Redesigning a minibinder against a putative 3-methyladenine DNA glycosylase

The target was a putative 3-methyladenine DNA glycosylase from unclassified Alphaproteobacteria.

Target sequence: MQKLDRDFFLQNSDDVAIKLLGKMMVINHSQNQQFKAIITETESYRGADPASHASSKMTSRNQAMFMSCGTIYVYLIYGMHYCLNFVCEAEGFPSAVLIRAVQVFEPNFLELDGPGRVCKNLKIDKSFNKTNIFIERKIEVFDVANKVKYLKLPRVGISKNKEALLRFKIIK

Starting binder: QTFAELRREFPGHPIFDQVARDLAKKRRFLRRLANGLDPNEEPTEEQIQAEIAQVTVQDLRQFLDQLGIELEEFLAFLRRTQQ

A model of the two together, with the target as the first chain:
């Protein structure tokens, strides 16, 4: 299996979100514990608007989005669950892909639907934030030879809604 | 139990309030899109509160489920963090 490289993650996050469908994540924990999972649903987030001020809309929460591609961005939702994102595109341009669902096959066969369940069951927490898949390798992503059919859901509020979700989901 | 009853159980809870508002905004956005109106029009506070008044517990369950959060787990969390 070949790892996805930096050039893959330098692409537009809309394209990365589609292309990550069917790829394999390996989550490496201490004591040699591993989870292996196929990505089954993604969303693309692009926080930059070409019409926006040059000044960053960086906050302490979203700082990871502005780092180099392959950065892991993990944030807490509603005080309860983490969301896992991979930062895409050039450093300084805030874009990322949210991992919304996966199919785990090691250590057990388990479908995780929804970003909170992904992080909870894969034991992904704040300690993953701002690490990089090419450096710390807490998560690695592999190019597996899968042909996948998927739904391309239209972006809601595509004109000016920065929080519009662009969602891609594998069809069984 | 109704969503109005849940709201009364957690008066002023910042996380419940945040979830209710986010759910209402998403619900309103989708409803306007389906009706051919501008879905990106920013709602007023009055419009948000009117939408919250229409939210059901099933709406809440579905919203949380899309995030990978079990409703019962969310409610237990609210009870643990209520002050």
């Amino acid at each position: 299996m070949q790892k996805l490289d930096r050039d893959f993650f330098l692409q537009n996050s809309d394209d990365v979100a589609i292309k990550l469908l069917g790829k394999m994540m390996v989550i490496n924990h201490s004591q040699n514990q591993q989870f292996k999972a196929i990505i089954t649903e993604t969303e693309s987030y692009r926080g930059a608007d070409p019409a926006s001020h040059a000044s960053s809309k960086m906050t302490s929460r979203n700082q990871a989005m502005f780092m180099s591609c392959g950065t892991i961005y993990v944030y807490l939702i509603y005080g309860m669950h983490y969301c896992l994102n991979f930062v895409c595109e050039a450093e300084g341009f805030p874009s990322a892909v949210l991992i919304r669902a996966v199919q785990v096959f090691e250590p057990n066969f388990l479908e995780l639907d929804g970003p909170g369940r992904v992080c909870k069951n894969l034991k992904i927490d704040k300690s993953f934030n701002k690490t990089n898949i090419f450096i710390e390798r807490k998560i690695e992503v592999f190019d597996v030879a899968n042909k996948v059919k998927y739904l391309k859901l239209p972006r809601v509020g595509i004109s000016k809604n920065k929080e519009a979700l662009l969602r891609f989901k594998i069809i069984k | 139990q109704t969503f109005a009853e849940l709201r009364r159980e957690f008066p002023g809870h910042p996380i419940f309030d945040q979830v209710a508002r986010d759910l209402a905004k998403k619900r309103r956005f989708l409803r306007r899109l389906a009706n051919g109106l501008d879905p990106n029009e920013e709602p007023t506070e009055e419009q948000i509160q009117a939408e919250i008044a229409q939210v059901t517990v099933q709406d809440l369950r579905q919203f949380l489920d899309q995030l990978g959060i079990e409703l019962e787990e969310f409610l237990a969390f609210l009870r643990r963090t209520q002050q």

All structures and binding outcomes here were computed, and none was checked by experiment.

1. E70H gave a predicted interface worse than that of the template, meaning the best design so far, here the starting binder. The binder's loop residue E70 had formed a salt bridge with target R117, and with histidine no reliable pose emerged. Losing the negative charge beside that arginine was the likely cause, and E70 stayed.

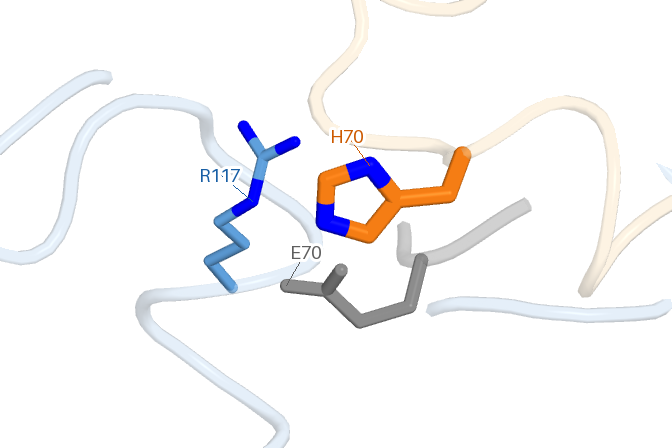
E70H beside target R117, with the old side chain in gray, the new one in orange and target residues in blue. In every panel, a dashed line is a polar contact in that particular model; some don't hold up in repeat predictions, and the text doesn't count them.

2. The L67E variant was expected to bind about as well as the template. In binder helix 4, L67 had packed against target Y78 and made a backbone-to-backbone hydrogen bond with G116. Glutamate lost the packing but kept that bond, which needs no particular side chain. Binder N40 also gained a hydrogen bond to target E163. The template was unchanged.

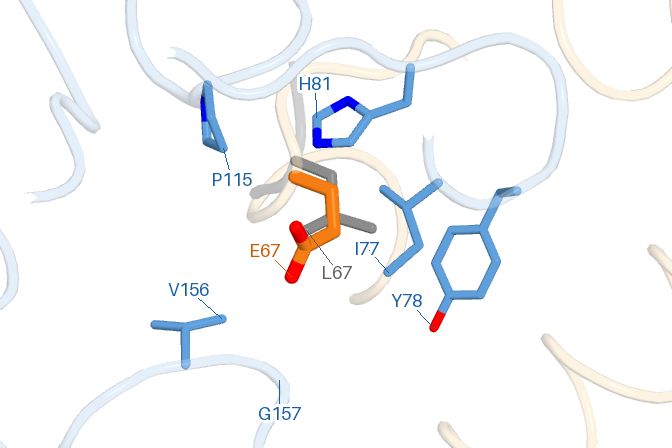
L67E with target I77, Y78, H81 and V156.

3. I15T made no real difference to predicted binding. Both side chains packed against target Y78 from binder helix 2, suggesting that a smaller, more polar branched residue could do the same job. The bond from binder N40 to target E163 appeared again, but the replacement was not kept.

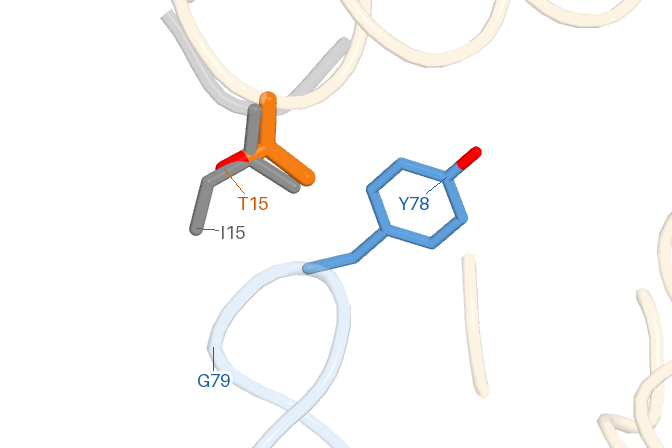
I15T near target Y78 and G79.

4. Following L67I, the modelled complex was about equally stable. Isoleucine preserved both the packing on target Y78 and the backbone bond to G116, as one might expect of a leucine isomer, and binder N40 again reached target E163. L67 remained in the template.

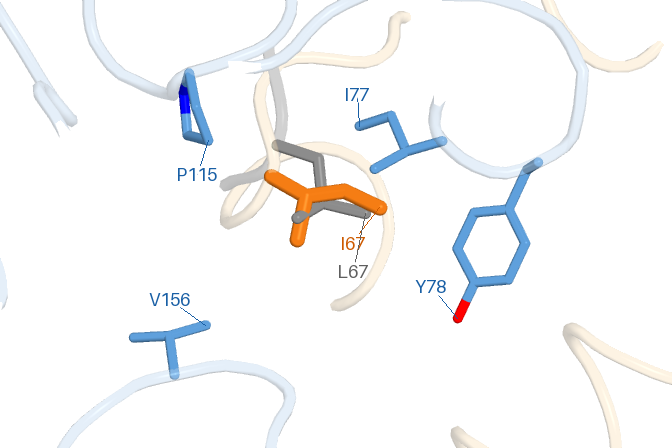
L67I among target I77, Y78, P115 and V156.

5. I15V appeared neutral in the prediction and was not adopted. Valine still rested on target Y78, so, as with threonine, isoleucine's extra carbon seemed unnecessary. New hydrogen bonds from binder N40 and E73 to target E163 and H81, respectively, brought no net benefit.

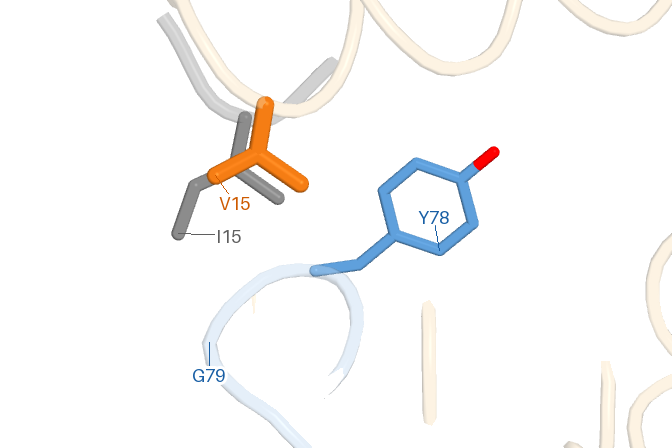
I15V near target Y78 and G79.

6. N40L had a poorer predicted interface than the template and was dropped. Binder N40 sat in a loop and only grazed target S159 and N161, yet the leucine variant could not be placed with confidence. Such light contacts did not explain the loss, though a hydrophobic side chain may have suited these polar surroundings badly.

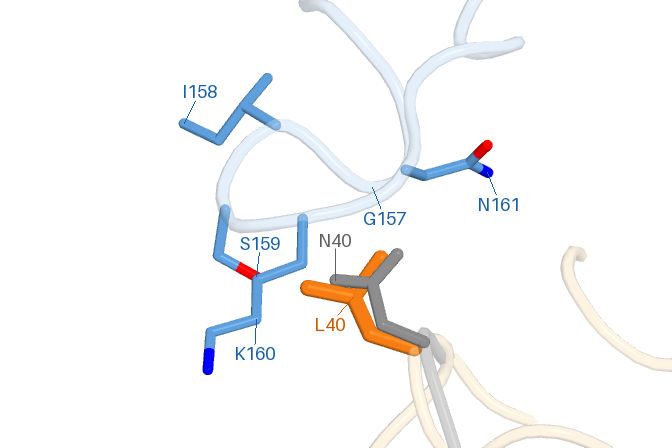
N40L laid onto the template's pose, beside target residues G157 to N161.

7. The N40D+Q66E+L67M variant was predicted to bind more tightly and became the template. In binder helix 4, E66 kept its backbone hydrogen bond to target R100 and added packing on V156. M67 packed on target I77 where leucine had packed on Y78, and retained the backbone bond to G116. Binder D40 lay near target E163, a pairing of like charges that would normally be unfavorable. The changed packing may have helped, but no replacement was tested alone, so the credit belonged to the set.

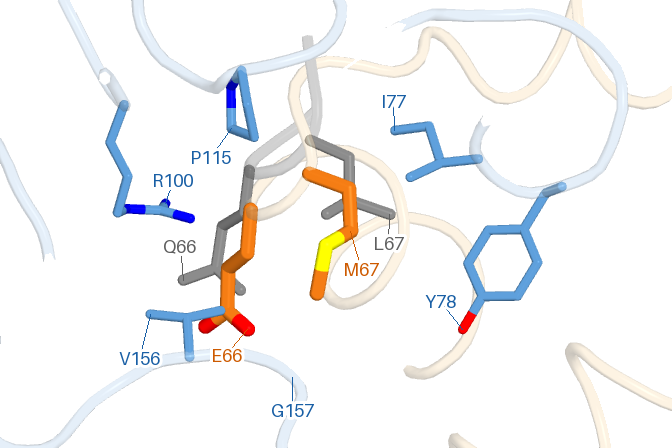
Q66E and L67M with target I77, Y78, R100 and V156.

8. E73R caused a large drop in predicted binding. From binder helix 5, E73 had packed on target M80 and formed a salt bridge with K120. The arginine variant had no dependable pose, plausibly because an attraction to that lysine had become a repulsion. E73 was retained.

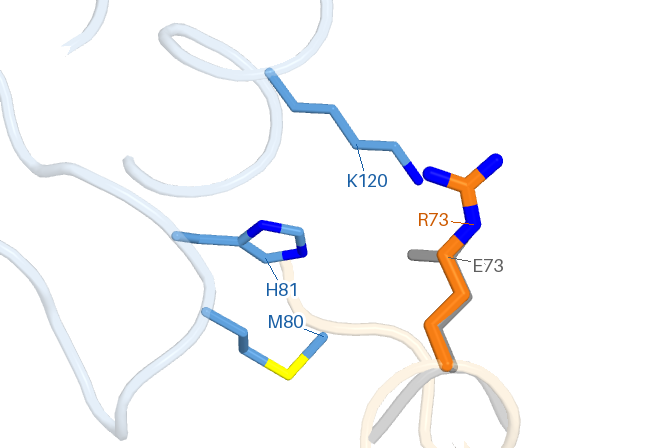
E73R laid onto the template's pose, near target M80, H81 and K120.

9. Following K26Y, the modelled complex was more stable, and the replacement was carried forward. In binder helix 2, K26 had only brushed target K162, another positive residue. Tyrosine packed on target V156 and G157, where the absence of a glycine side chain probably let the ring lie close to the loop. Binder D40 also gained a hydrogen bond to the backbone of target K162.

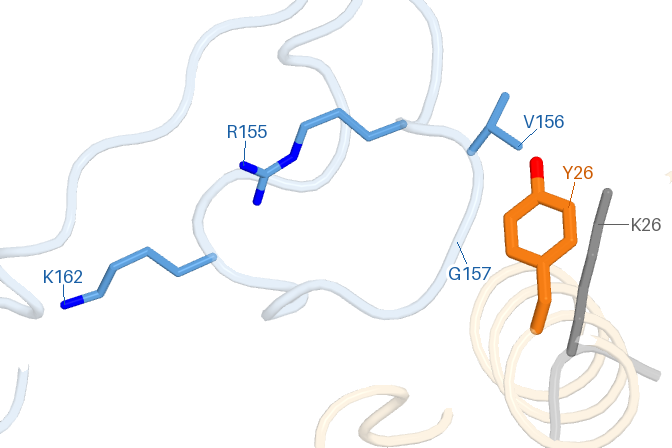
K26Y with target R155, V156, G157 and K162.

10. Q18E appeared to boost predicted binding and joined the template. Glutamine and glutamate both packed on target Y78 from helix 2, so the local contact did not explain the gain. The differences lay elsewhere: binder K25 packed on target S159, binder F63 packed on target G157, and binder E42 formed a salt bridge with target K160. The added negative charge may also have suited a site rich in lysine and arginine.

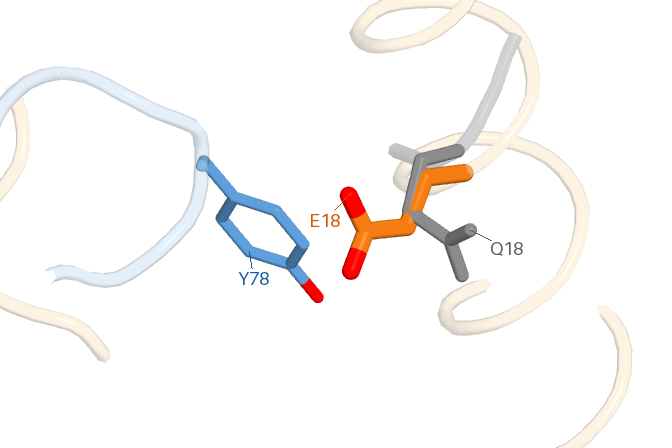
Q18E beside target Y78.

11. D22N gave a weaker predicted interface and was discarded. In binder helix 2, D22 had both hydrogen-bonded to target Y78 and packed against it, whereas asparagine kept only the bond. Binder K25 and F29 also lost their packing on target S159 and I158, respectively. A carboxylate generally accepts a hydrogen bond more strongly than an amide, so aspartate may have held this helix in place better.

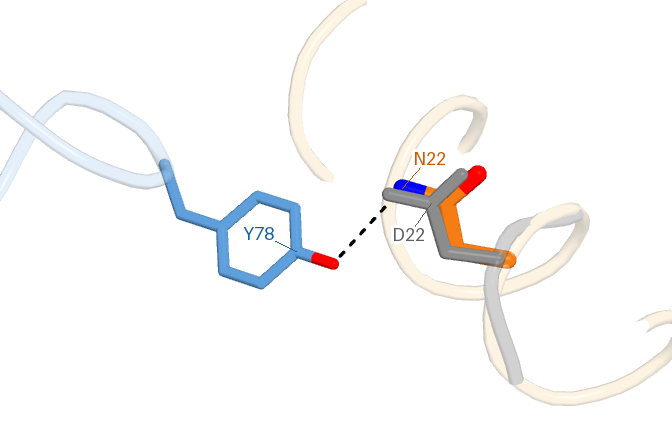
D22N beside target Y78.

12. The D65I variant was expected to bind less tightly than the template. In binder helix 4, D65 had held target R117 through both a salt bridge and a hydrogen bond from its own backbone. Isoleucine made neither and only skimmed target D113, while binder K25, Y26 and F29 lost contacts along target G157 to S159. New salt bridges from binder D40 and E66 to target R155 and R167 evidently did not compensate, and D65 stayed.

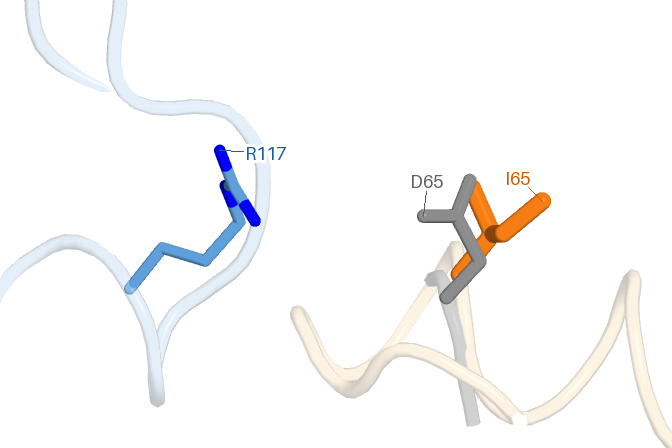
D65I beside target R117.

13. K25S increased predicted binding and was adopted. Serine packed on target S159 from helix 2, as lysine had. Binder Y26 gained packing on target I158, and binder E42 took over from D40 in packing on target K160. Removing a long, positive side chain may have let the helix settle against this lysine-bearing loop.

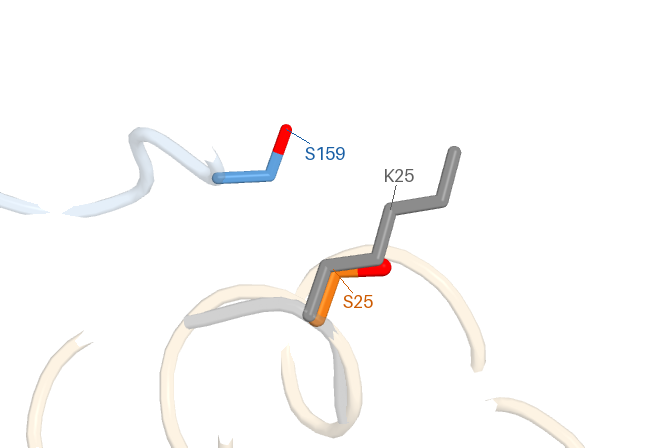
K25S beside target S159.

14. Following L33E, the modelled complex was less stable, so leucine stayed. L33 in binder helix 2 had packed on target P154, while glutamate found no lasting contact. Binder Y26 also lost its packing on target R155 and I158 and its hydrogen bond to the R155 backbone, although binder F29 picked up target K162. A carboxylate was probably a poor partner for the nonpolar proline ring.

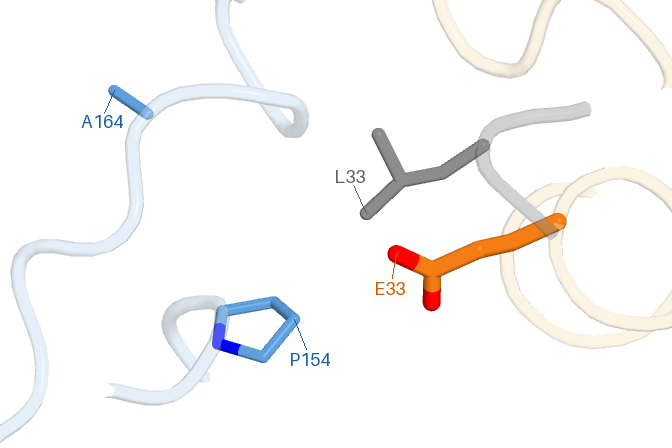
L33E near target P154 and A164.

15. E73D appeared to leave predicted binding unchanged and was not kept. The shorter acid retained the salt bridge with target K120 but lost the packing on M80, and binder Y26 lost contact with target I158. Together with E73R, this suggested that charge mattered more than length here.

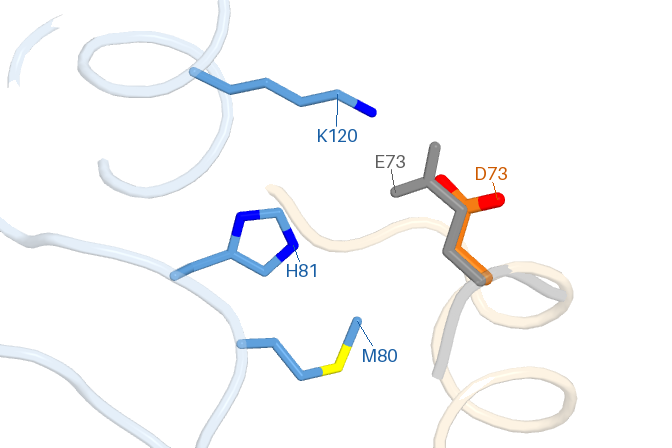
E73D with target M80, H81 and K120.

16. D65E gave a much worse predicted interface and was rejected. Glutamate kept the salt bridge with target R117 but lost the backbone hydrogen bond to it. Binder Y26 came away from target R155, and binder L30 from target P154. Both D65I and D65E had therefore lost the same backbone bond and disturbed helix 2 contacts, suggesting that aspartate's short geometry helped position the binder in a way charge alone could not.

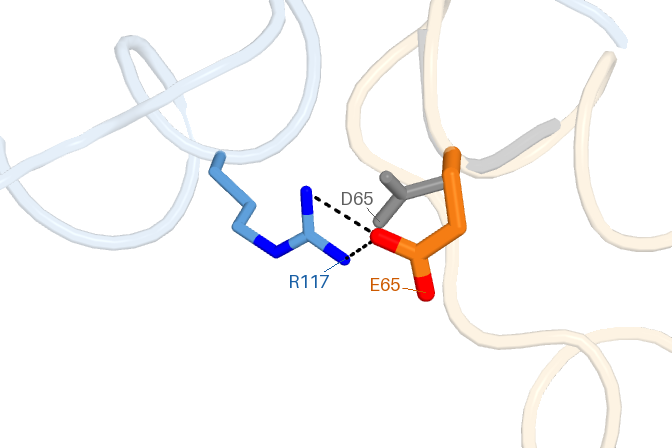
D65E beside target R117.

17. The Y26L variant was predicted to bind far less tightly, and tyrosine stayed. Binder Y26 had by then packed along target R155 to I158 and hydrogen-bonded to the R155 backbone. Leucine touched only target K162, much as the original lysine had. Binder F29 shifted from target I158, S159 and K160 to K162, and binder D40 lay near the like charge of target E163. Hydrophobicity alone seemed insufficient without tyrosine's broad ring and hydroxyl.

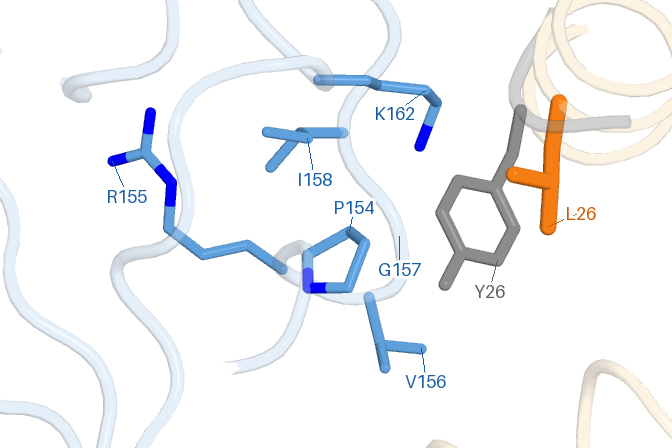
Y26L with target residues P154 to I158 and K162.

The best design was the template from step 13, carrying Q18E+K25S+K26Y+N40D+Q66E+L67M. Its modelled interface was confident and ranked far above that of the starting binder.

Final binder: QTFAELRREFPGHPIFDEVARDLASYRRFLRRLANGLDPDEEPTEEQIQAEIAQVTVQDLRQFLDEMGIELEEFLAFLRRTQQ

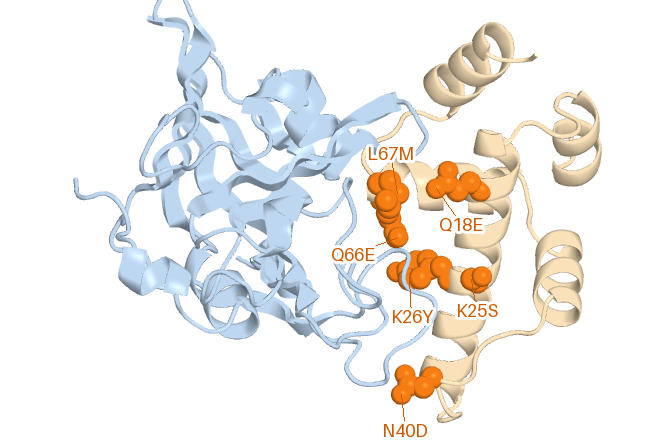
The final complex, with the target in pale blue, the binder in pale orange and side chains that differ from the start as orange spheres.

The predictions favored acidic binder residues opposite the target's basic helix: aspartate specifically at 65 and glutamate at 70 for R117, and either acid at 73 for K120. Along the target loop from P154 to A164, they favored tyrosine at binder position 26, leucine at 33 and serine over lysine at 25. Binder F29, L30, D40 and E42 also contacted that loop.

Around target Y78, the preferred binder residues were aspartate at 22 and glutamate at 18, while position 15 accepted smaller branched side chains. Position 67 tolerated several residues, each keeping the backbone bond to target G116, and M67 was favored as a set with D40 and E66. Binder I69, F74 and F77 covered target M80 but were never varied.

The changes to avoid, on these predictions, were removing the negative charge at binder positions 22, 65 or 70, reversing it at 73, lengthening the acid at 65, putting an acid at 33, and placing leucine at 26 or 40.